The target was the collagen-like protein from Nocardia cyriacigeorgica.

Target sequence: MPLPGPPGPPGPPGDAGYEHIQDTPAATWTIPHAFGRMPLSLLVIVGGQQVIPDAEFPDPNTVTLTFAAPTAGRAELA

Starting minibinder: SKEEVKKLLIDILDMMEKDPNVDPDEVEKQKELIKNTDDPRSLPFKQAAQMIFAYLKQQPGIPPDVLEFFRALLAQ

Backbone model:
Amino acid sequence: MPLPGPPGPPGPPGDAGYEHIQDTPAATWTIPHAFGRMPLSLLVIVGGQQVIPDAEFPDPNTVTLTFAAPTAGRAELA
Amino acid sequence: SKEEVKKLLIDILDMMEKDPNVDPDEVEKQKELIKNTDDPRSLPFKQAAQMIFAYLKQQPGIPPDVLEFFRALLAQ
């Protein structure tokens, strides 16, 4: 009998991350990564530069990033 | 001092490793990153501190002085 799929991120080998693309500028990015655990690696790129926004973990499946102004860019989580 | 900051981050990572929401393999990776980084203003160090601070903000009973220390560290 096949097991249900793993919770959260793709596949049990499990070191694939989650990429969030924020095309519409927003001061708060809500990232529904669905890992079922806290990511400990976060890379945020804005305009080709790494930035360090304020990050929060409201639950095991979500990261919230807060910027000083509406911001577009991307985040990579693992 | 930088050695005291690294020790604090590693001590908190040791506490985080006991949390079932935290992957211990990822904690060990963060510990190695901190051990190999000499500059607390560097991006790899700040990235580790950012994630630790995010964790601490969700924990009950964290002294406000500790939270304020991380806030100042990340603002540098």

All structures and effects on binding described here came from computational prediction, not from experiments.

The first mutant changed the binder's D to N at position 23 and Q to E at position 58. D23, in a loop, grazed target R37 and L40, while Q58, in helix 3, rested against target F57. Together the substitutions were predicted to impair binding severely. No reliable complex emerged, and neither change could be singled out as the cause.

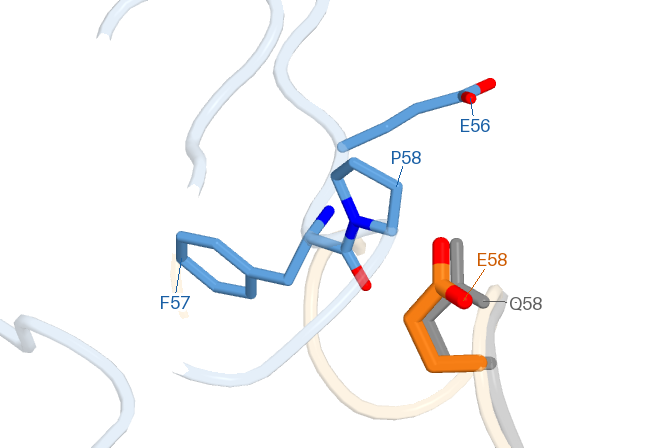
Q to E at position 58, overlaid on the earlier pose, with the old side chain gray, the new one orange and target E56, F57 and P58 blue. Here and below, any dashes link polar atoms that lie close in one sampled model; some don't hold up in repeat predictions, and the text doesn't count them.

Next came Q to R at position 30, in helix 2, where the glutamine lay against target L40 and hydrogen-bonded to its backbone. This was predicted to impair binding greatly. The binder had no dependable placement, perhaps because a long, charged arginine fitted poorly beside that leucine.

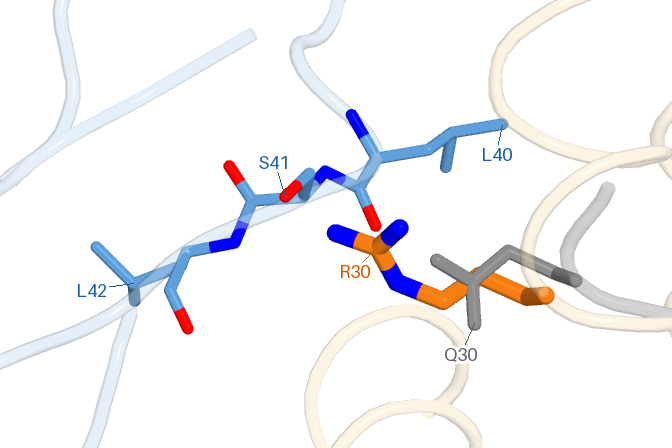
Q to R at position 30, overlaid on the earlier pose near target L40, S41 and L42.

In helix 3, Y to I at position 55 replaced a ring that leaned on target M38. The prediction was a large impairment of binding, with no trustworthy complex. The shorter, branched isoleucine may have been unable to cover the methionine as the ring had.

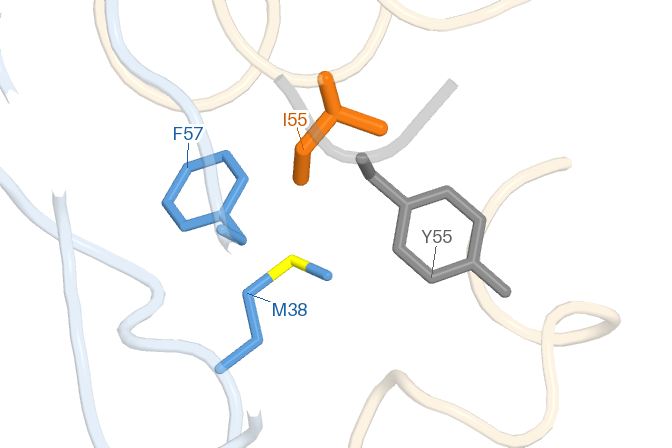
Y to I at position 55, beside target M38 and F57.

P to A at position 40 altered a binder loop residue that had no stable contact with the target. It was predicted to impair binding sharply. No convincing bound arrangement remained, which the contacts did not explain.

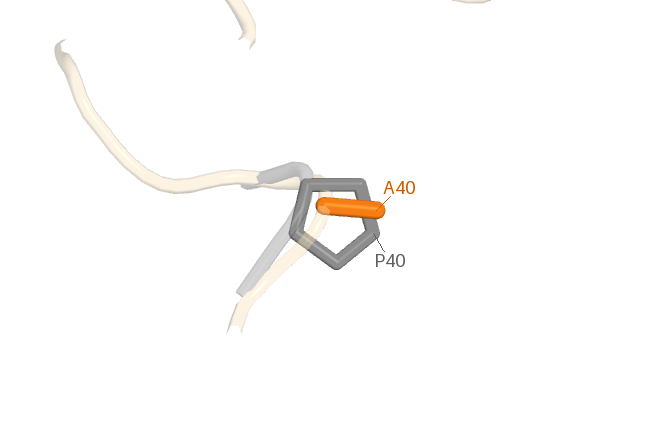
P to A at position 40, overlaid on the earlier pose, with no target residue near enough to draw.

Another mutant paired P to I at position 40, in that same loop, with Q to S at position 58, which had rested on target F57. The pair was predicted to improve binding greatly and replaced the starting design as the reference, the best design so far. Binder I40 made no lasting target contact, S58 only brushed target F57, and binder Q47 lost its hydrogen bond to the backbone of target L42. These contacts did not account for the gain, and neither substitution could take sole credit.

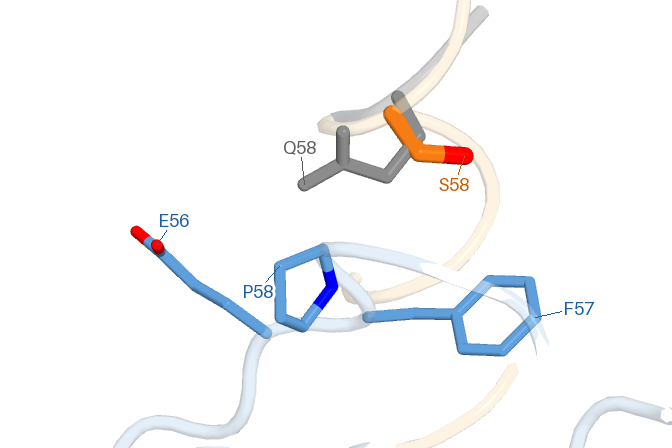
Q to S at position 58, near target E56, F57 and P58.

L to A at position 43 shortened a helix 3 side chain that sat against target Q50 and I52. Binding was predicted to be impaired, so the leucine stayed. Alanine scarcely reached either residue, suggesting a loss of useful nonpolar contact.

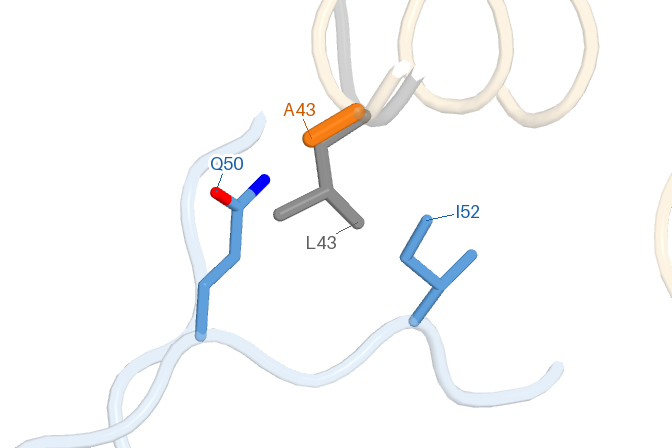
L to A at position 43, facing target Q50 and I52.

Binder M51 nestled among target M38, L40 and L42. Changing M to E at position 51 was predicted to impair binding heavily. No credible complex formed in the model, plausibly because burying a carboxylate among oily side chains strips away its water without offering a partner.

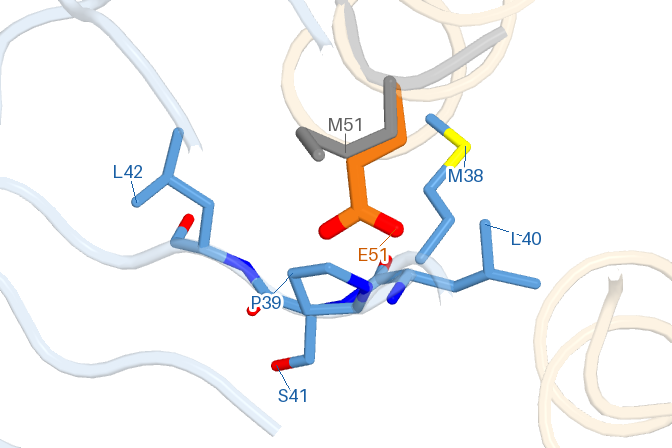
M to E at position 51, overlaid on the earlier pose beside target M38, L40 and L42.

N to A at position 21 trimmed a loop residue that touched target P60 and shared a backbone-to-backbone hydrogen bond with target M38. The substitution was predicted to impair binding by a wide margin. The hydrogen bond survived, and binder M51 picked up target P39, but the P60 contact disappeared. A side chain long enough to reach that proline probably mattered.

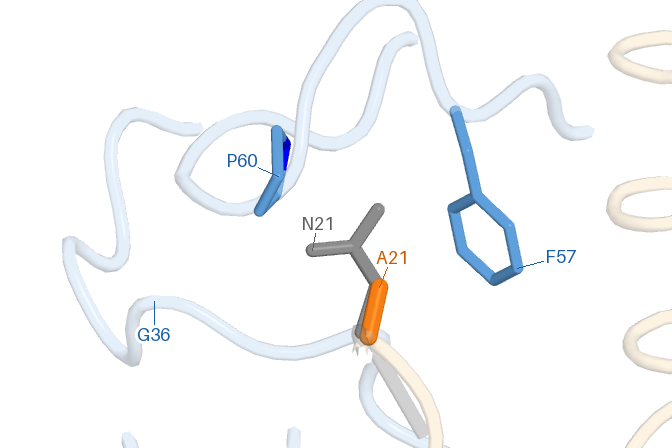
N to A at position 21, near target G36, F57 and P60.

M to V at position 51 returned to the methionine lying on target M38, L40 and L42. Valine was predicted to improve binding greatly, and this mutant became the reference. It kept target L40 and L42 and traded M38 for F57. Binder M16, Q50 and A54 also gained contacts with target L40, L42 and F57, respectively. A compact hydrophobic residue seemingly let the two surfaces settle closer together.

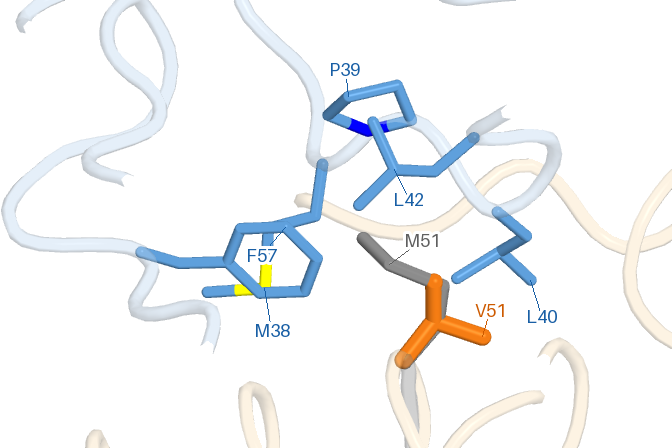
M to V at position 51, among target M38, P39, L40, L42 and F57.

In helix 2, E to Q at position 26 removed the charge from a residue resting against target L40. This was predicted to improve binding and was carried into the reference. Glutamine retained that contact and added hydrogen bonds to target R37 and the backbones of target L40 and A78. The likely advantage was that an amide can donate hydrogen bonds as well as accept them, whereas a carboxylate only accepts. Meanwhile, binder Q30 stopped packing against target L40, as did binder Q50 against target L42.

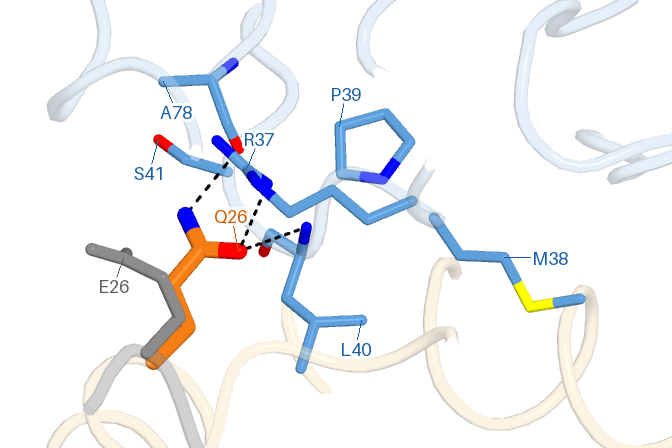
E to Q at position 26, with target R37, L40 and A78 among its neighbours.

V to A at position 51 further shrank the side chain that met target L40, L42 and F57. Predicted binding was essentially unchanged, and the reference kept valine. Alanine held only target L40, while binder Q47 moved its hydrogen bond from the backbone of target L40 to that of L42, packed against L42 and bonded to target Q50. That rearrangement may have offset the lost contacts.

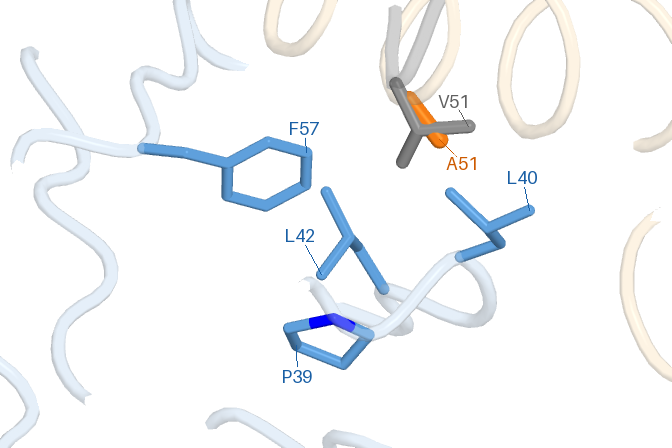
V to A at position 51, near target P39, L40, L42 and F57.

Binder A54 lay against target A55, E56 and F57. Substituting A to P at position 54 was predicted to impair binding drastically, leaving no reliable pose. Proline lacks the backbone hydrogen that a helix relies on, so it probably distorted helix 3 where it met the target's strand.

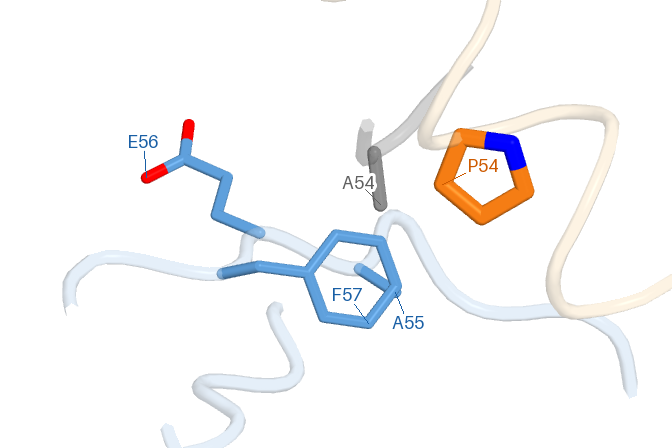
A to P at position 54, opposite target A55, E56 and F57.

The following mutant combined Q to Y at position 47 with K to D at position 57. Binder Q47 hydrogen-bonded to the backbone of target L40, while K57 formed salt bridges with target D54 and E56, lay along E56 and bonded to the backbone of target A55. A severe impairment of binding was predicted, and the binder's placement became uncertain. Aspartate facing two acidic residues was a plausible cause, although the bulky tyrosine could also have been responsible.

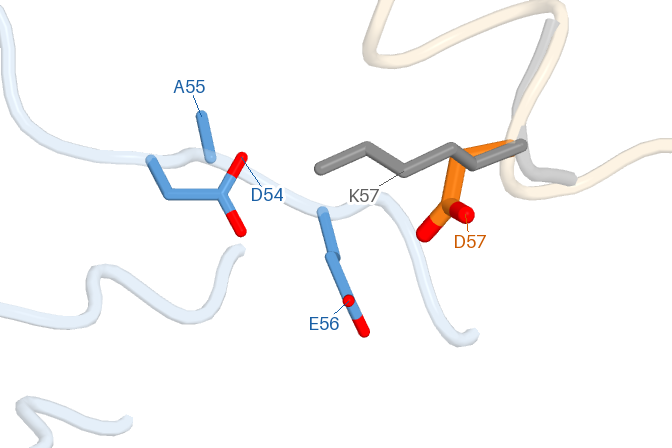
K to D at position 57, overlaid on the earlier pose beside target D54, A55 and E56.

Q to L at position 30 replaced an amide that hydrogen-bonded to the backbone of target L40. Binding was predicted to stay about level, and glutamine was retained. Leucine packed against L40 instead, while binder Y55 lost contact with target F57. Nonpolar contact apparently substituted for the hydrogen bond, perhaps helped by binder Q26 now holding the same backbone.

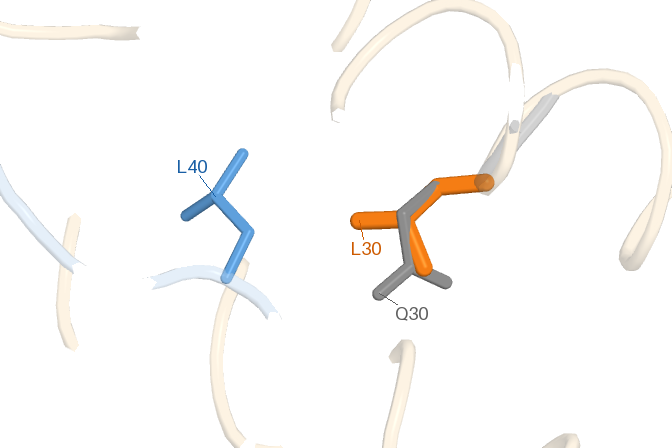
Q to L at position 30, next to target L40.

N to W at position 21 arrived together with Q to M at position 50. Binder N21 touched target P60 and bonded to the M38 backbone; binder Q50 contacted target I52 and A55 and bonded to the P53 backbone. The pair made little difference to predicted binding and was not kept. Tryptophan preserved both interactions and added target G36, while methionine gave up the hydrogen bond and lay across target L42, I52, P53 and A55. Any gains may have been cancelled as binder V51 lost target F57 and K57 lost its salt bridge to target E56.

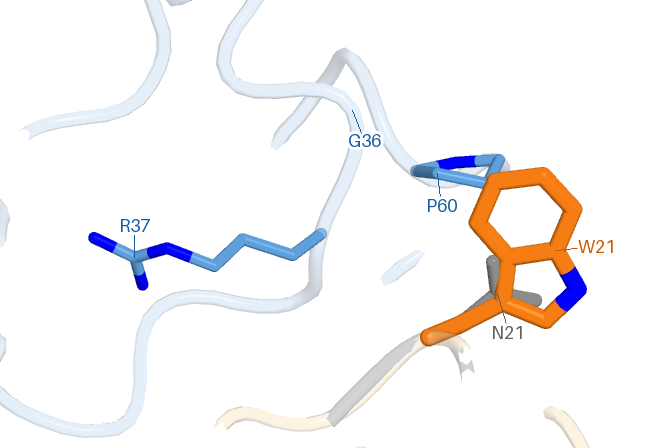
N to W at position 21, near target G36, R37 and P60.

N to D at position 21 was then combined with L to A at position 43. The asparagine had engaged target M38 and P60, and the leucine target Q50 and I52. Binding was predicted to remain much the same, so the reference stood. Aspartate kept the backbone hydrogen bond and the proline contact, while alanine again hardly reached its neighbours. Since alanine alone had earlier been predicted to impair binding, either aspartate compensated or the intervening substitutions had made the leucine less important.

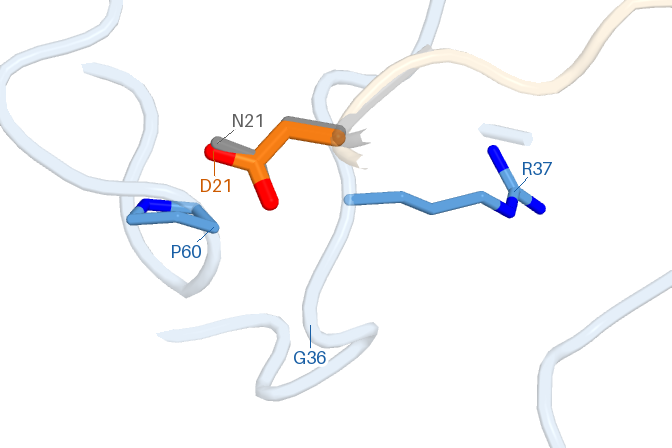
N to D at position 21, beside target G36, R37 and P60.

The best design overall carried E to Q at position 26, P to I at position 40, M to V at position 51 and Q to S at position 58. Together these were predicted to improve binding greatly over the start, with a confidently modelled interface.

Final minibinder: SKEEVKKLLIDILDMMEKDPNVDPDQVEKQKELIKNTDDIRSLPFKQAAQVIFAYLKSQPGIPPDVLEFFRALLAQ

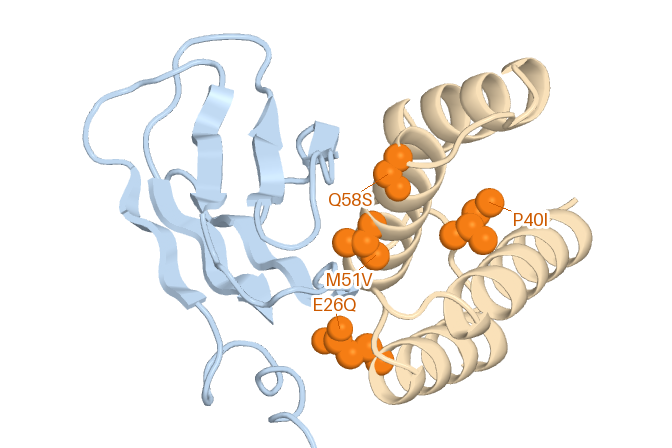
The whole final complex, with the target pale blue, the binder pale orange and side chains that differ from the start as orange spheres.

Overall, the predictions favored a binder that covered the target's hydrophobic M38, L40, L42 and F57. That meant a small nonpolar residue at binder position 51, alanine at 54 and tyrosine at 55, with leucine at 43 helping against target I52 in at least one background. Around this patch, they favored a neutral amide at position 26 to bond with the target's backbone, glutamine or leucine at 30, and a side chain at 21 able to reach target P60. Lysine at 57 complemented target D54 and E56, though it was never changed alone, and isoleucine at 40 and serine at 58 were supported only as a pair. The changes to avoid were glutamate at 51, arginine at 30, proline at 54, isoleucine at 55, alanine at 21 or 40, and probably an acid at 57.